The starting design was a 126-residue nanobody directed against an XRE family transcriptional regulator from Pseudomonadota, possibly represented here by a single domain. Every structure described was predicted, and every verdict on binding was inferred from those predictions rather than measured.

Target sequence: MSDDHIFRKRIECKLELDHVSKETGISAKLIRAIEKADKKPFSSVLSYKMTERKLDSYYAIKLNVSHKKNTIPSFLRSKIGSQ

Starting nanobody: QVQLVESGGGLVQAGGSLRLSCAVSGRILSVSGMGWFRQAPGKEREFVATISGSGGTTLYADSVKGRFTISRDTAKNMVFLQMNSLKIEDTALYYCAVDLYFDSSSSPKEDEYDYWGQGTQVTVSS

Modelled complex:
């Protein structure tokens, strides 16, 4: 597993996949694929990267709102010993 | 790392009840799907019930519908299976499992589940 940062952001925000799907308009299938770093369901590498970028932007907004309510523990922002 | 520990199994007479518990440890999982599966001797492991992270979506195998209830305590990161009107055919090793990527369109298949407990034995006698 090479890159799971989208998955980690969803867990950090404490959001269900269906919730993210509803708010972003991105299908749950494609979000799950992004979270697993699986490019197969995407028509192109560009489509994959644009979807990932949309999710990154979504989580940037969510983390800003979450920061106003709660401090996010540092252990949730990093993985130690795992690559 | 996610670790799952089932408890509450035992010997019970047909028509009786048991409540299984699954304690989930690790960094995450309050938003992950949770499921119960069971495996009788000489049979393949089969789906029993699943519940969404929020608890708003549940699904049951036809064989347990109306008798079993899955629930969760999100604050304690625990999942429960209330088993009523138990039958001899409910005898099995019951497993708790986590689907990290659960959504309402997910299939109730064991290959969708990422982490598994060791199981708790339920034995129903006549």

Residues are numbered sequentially along each chain, not by an antibody scheme. The nanobody sat across a short target loop, K14 to E16, and the helices around it. In CDR1, I28 rested against target I11 and V31 against the loop, while G53 and S54 of CDR2 hydrogen-bonded to target E16.

CDR3 supplied the rest. L100 lay against target F7 and made a backbone hydrogen bond to R10, and Y101 sat among target F7, R32, E35 and K36. D103 touched target L17 and A28 and formed a salt bridge with R32, close to the like charge of D18. S104 and S106 hydrogen-bonded to target D18 and R32, respectively.

Each step was made on the baseline, the best design up to that point.

## Step 1: G53D

G53D was computed to be strongly unfavorable. The binder's glycine had made a backbone hydrogen bond to target E16, whereas the variant could not be placed reliably on the target. Aspartate probably brought both bulk and negative charge too close to that glutamate.

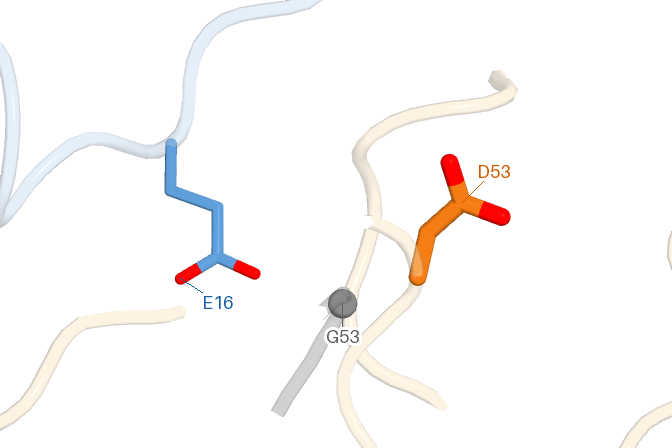
G53D beside target E16, with the old side chain in gray, the new one in orange and target residues in blue. These views use one predicted model apiece and draw its polar contacts as dashes; the text follows the consensus of the predictions, so the two can differ.

## Step 2: V31N

With V31N, predicted binding was weaker. Valine had lain against target K14, L15 and E16, and no dependable binding mode emerged for asparagine. A polar amide is plausibly a poor substitute for a compact hydrocarbon against this loop.

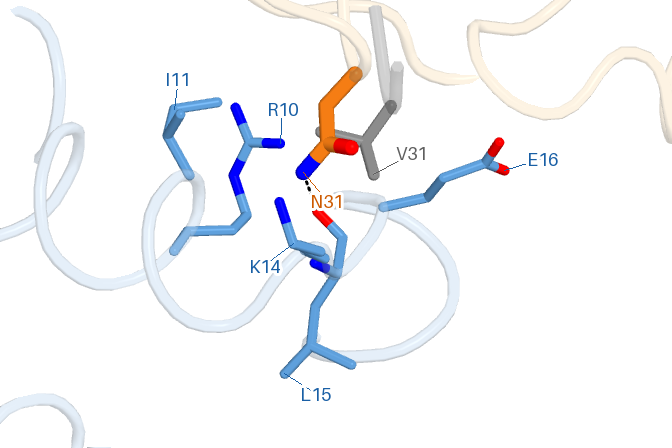
V31N with target R10, I11, K14, L15 and E16.

## Step 3: V31Q

V31Q came out behind in the prediction. The placement of the nanobody was again uncertain, so the extra reach of glutamine offered no evident replacement for valine's fit against the target loop.

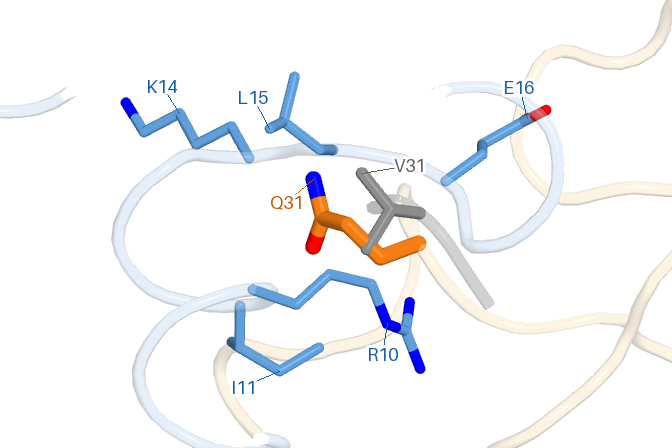
V31Q near target R10, I11 and the K14 to E16 loop.

## Step 4: E112D

Predicted affinity increased with E112D. This CDR3 glutamate had only grazed target R32, but aspartate formed a salt bridge with it, while binder S106 lost its hydrogen bond to the same arginine. The charge was unchanged, so the shorter side chain presumably positioned its carboxylate better. The change entered the baseline.

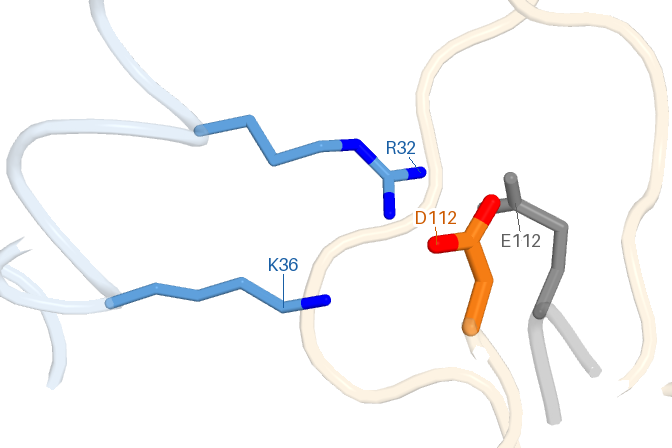
E112D with target R32 and K36.

## Step 5: V31M

V31M was expected to hurt. Methionine still met target K14 and L15 and also reached I11, but it lost contact with E16, and the backbone hydrogen bond from binder G53 to E16 disappeared. Hydrophobicity alone was therefore not enough, and the longer side chain may have disturbed the seating of the neighboring CDR2.

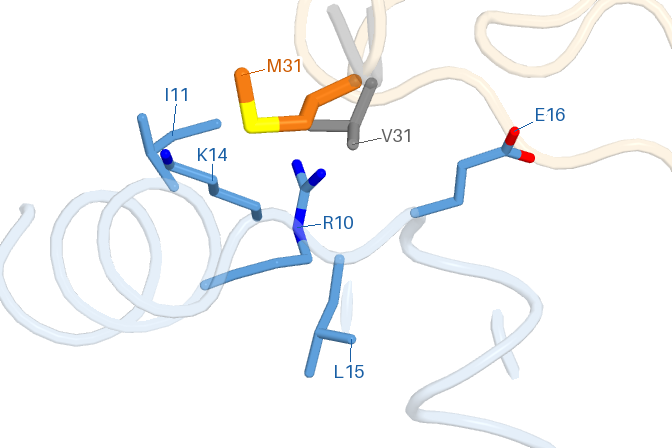
V31M alongside target R10, I11, K14, L15 and E16.

## Step 6: Y101H

Y101H came out ahead in the prediction. Histidine kept the tyrosine's contacts with target F7, R32, E35 and K36, including the backbone hydrogen bond to R32, and added a hydrogen bond to E35. Its smaller ring seems to have occupied the same site while offering a nitrogen to the carboxylate. The baseline now carried Y101H/E112D.

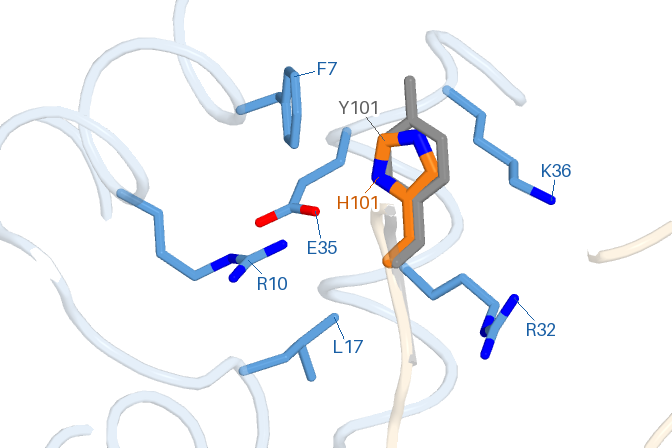
Y101H among target F7, R10, L17, R32, E35 and K36.

## Step 7: F102Y/D103V/S106R

For F102Y/D103V/S106R, predicted binding was stronger. Binder position 102 only brushed target L17, D18 and R32 with either ring. At 103, valine gave up the salt bridge to target R32 but removed the like charge near D18, and it nestled against L17, A28 and R32. R106 leaned on target R32, which serine had scarcely reached, despite their shared positive charge.

Elsewhere, binder V31 gained contact with target I11, and binder D112 lost a salt bridge to K36. Closer packing may have outweighed the electrostatic costs, but no single change could be credited. All three were carried forward.

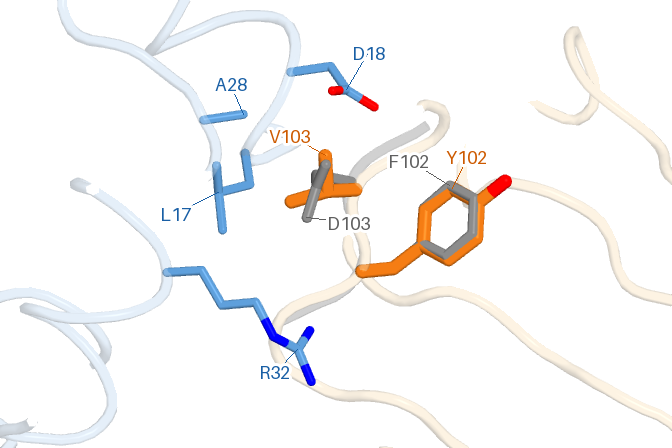
D103V and F102Y with target L17, D18, A28 and R32.

## Step 8: D112T

Predicted affinity decreased with D112T. Aspartate had both touched target R32 and formed a salt bridge with it, whereas neutral threonine kept only a marginal contact. Together with step 4, this suggested that position 112 needed a negative charge at the right distance from the arginine.

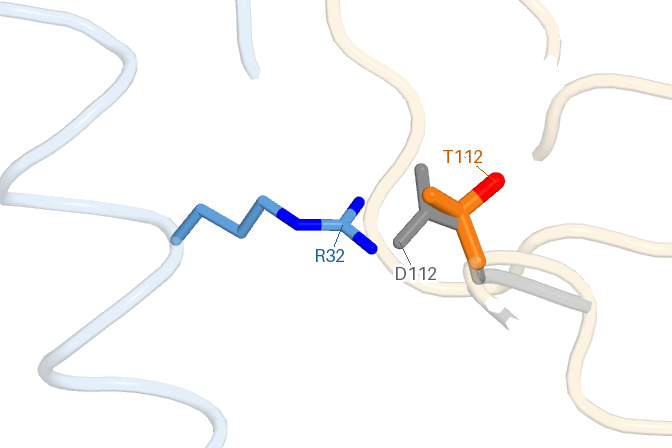
D112T beside target R32.

## Step 9: G53E/D99W/L100I

G53E/D99W/L100I fell far behind in the prediction, and no trustworthy complex was obtained. In the baseline, G53 had bonded to target E16, D99 had formed a salt bridge with R32, and L100 had rested on F7. The variant put an acid near E16 again, swapped a charge partner for a bulky ring and reshaped the leucine, and any of these could have been responsible.

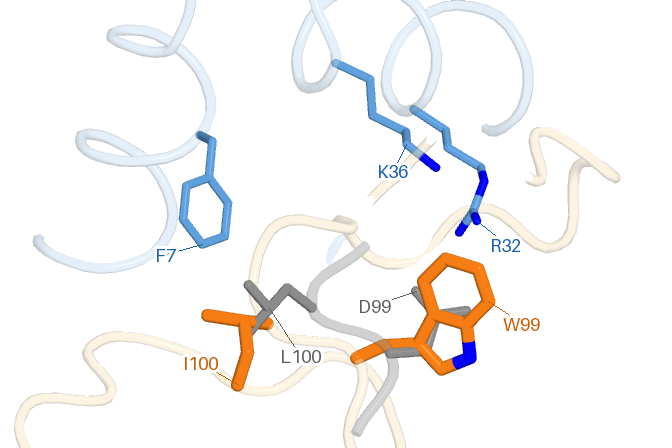
L100I and D99W laid onto the earlier design's pose, with target F7, R32 and K36.

## Step 10: V31N

V31N, tried on the updated baseline, was expected to hurt greatly. Valine by then lay against target I11, K14 and L15 and made a backbone hydrogen bond to R10, while the asparagine variant had no well-defined position. The gains in CDR3 apparently had not relieved the need for a compact nonpolar residue here.

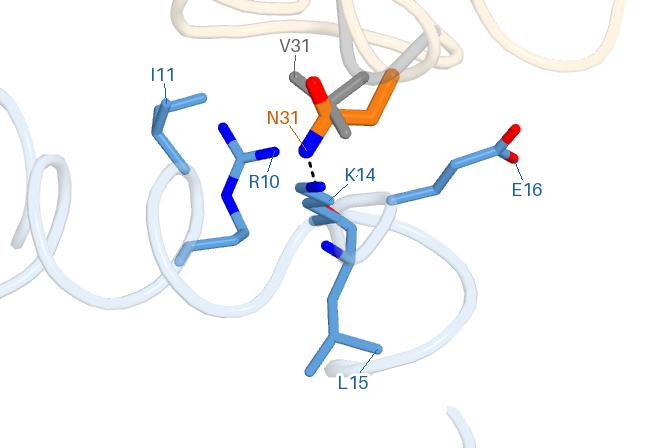
V31N shown against target R10, I11, K14, L15 and E16.

## Step 11: H101K

With H101K, predicted binding was much weaker. Histidine had fitted among target F7, R32, E35 and K36, and the lysine variant could not be docked with any certainty. Lysine might have paired with E35, but it also brought positive charge toward R32 and K36 and lacked the flat ring shared by tyrosine and histidine.

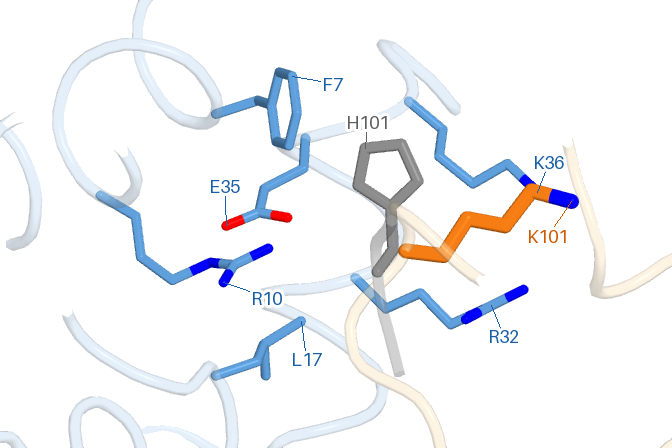
H101K laid onto the earlier design's pose, with target F7, R32, E35 and K36 among the residues drawn.

## Step 12: V103E

V103E left predicted affinity essentially unchanged. Glutamate kept valine's contacts with target L17 and A28, lost the one with R32, and placed a like charge near D18. The contacts did not explain why this cost so little, and the result cautioned against attributing the gain in step 7 simply to removal of an acid. Valine stayed in the baseline.

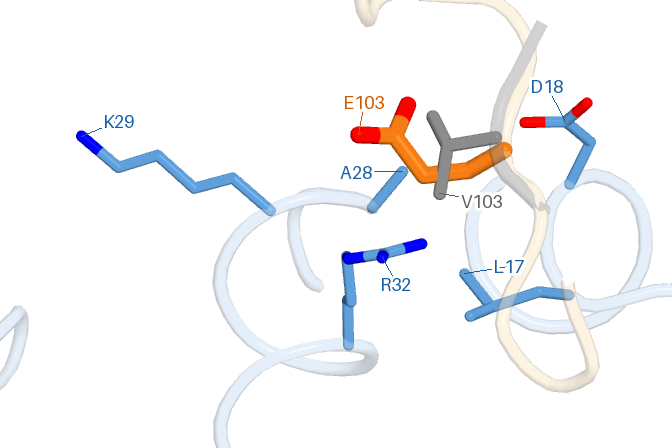
V103E with target L17, D18, A28, K29 and R32.

## Step 13: L100T

Predicted affinity decreased sharply with L100T. Leucine had lain against target F7 while its backbone bonded to R10, and with threonine the binding mode was unresolved. A shorter, more polar side chain probably could not cover the phenyl ring.

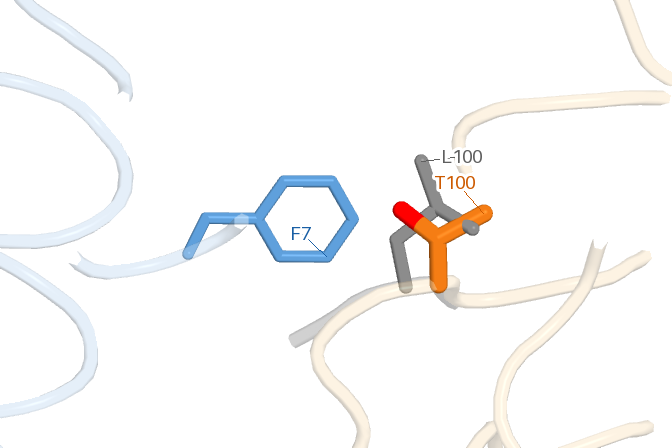
L100T laid onto the earlier design's pose, next to target F7.

## Step 14: R27D/H101A/V103L

R27D/H101A/V103L was computed to be highly unfavorable, and the variant found no reliable position on the target. Binder R27 had made no lasting contact, and V103, against target L17, A28 and R32, had already tolerated a longer replacement. Losing the H101 ring and its hydrogen bond to target E35 was thus the likeliest cause, although it was not tested alone.

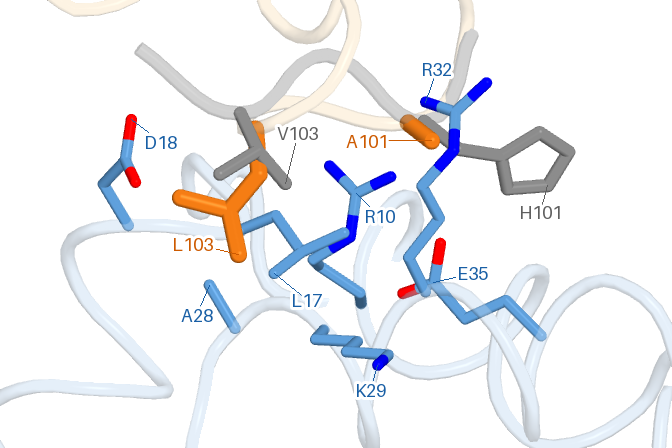
H101A and V103L laid onto the earlier design's pose, with target residues including L17, A28, R32 and E35.

## Step 15: S30I/S54K/L100Y

S30I/S54K/L100Y came out well behind in the prediction, leaving the arrangement of the complex in doubt. In the baseline, S30 had only skimmed target E16, S54 had hydrogen-bonded to it, and L100 had met F7. Lysine could in principle complement E16, but all three replacements added bulk, and their effects could not be separated.

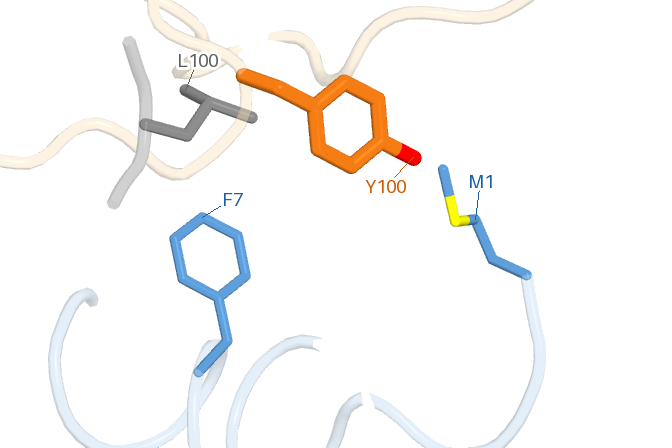
L100Y with target M1 and F7.

## Step 16: V31R

For V31R, predicted binding was far weaker. Valine's contacts with target I11, K14 and L15 gave way to an uncertain placement. Arginine's positive charge near target R10 and K14 may have added to the poor fit inferred for the other replacements of this valine.

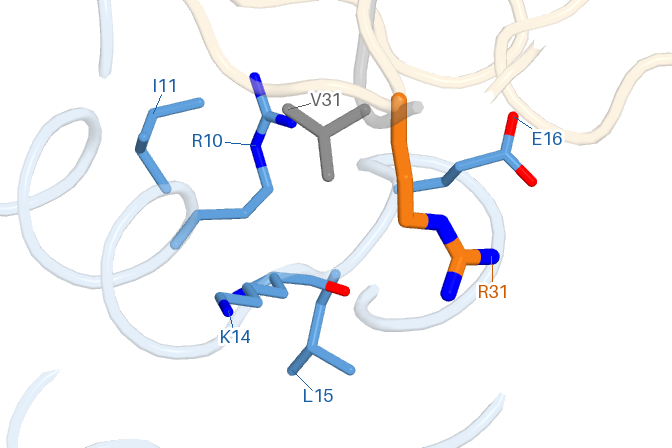
V31R laid onto the earlier design's pose, with target R10, I11, K14, L15 and E16.

## The resulting design and what the target favors

The best design was the one reached in step 7, which differed from the start by Y101H/F102Y/D103V/S106R/E112D, all in CDR3. Its predicted binding was much stronger than that of the starting nanobody, and its interface was modelled with confidence.

Final nanobody: QVQLVESGGGLVQAGGSLRLSCAVSGRILSVSGMGWFRQAPGKEREFVATISGSGGTTLYADSVKGRFTISRDTAKNMVFLQMNSLKIEDTALYYCAVDLHYVSSRSPKEDDYDYWGQGTQVTVSS

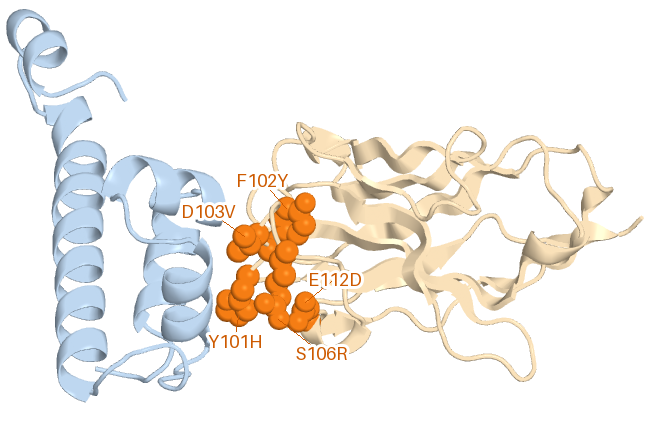
The whole final complex, with the target in pale blue, the binder in pale orange and the side chains that differ from the start as orange spheres.

The predictions favored a binder that met target R32 and E35 with well-placed polar groups. Aspartate at binder position 112 suited R32 better than glutamate or threonine, and D99 also paired with that arginine, although it was never changed alone. At 101, histidine was preferred, combining a ring that fitted beside target F7 with a hydrogen bond to E35.

The nonpolar contacts appeared to depend on shape, with valine favored at 31 against target I11, K14 and L15, and leucine at 100 against F7. Near target E16, the predictions supported keeping G53 and, less directly, S54, while the untested S104 held D18. Position 103 was more permissive, accepting valine or glutamate beside target L17 and A28, and Y102 and R106 were supported only in combination with V103.

The changes to avoid, on these predictions, were an acid at 53, a longer or polar residue at 31, a small polar residue at 100, lysine at 101, and loss of the negative charge at 112.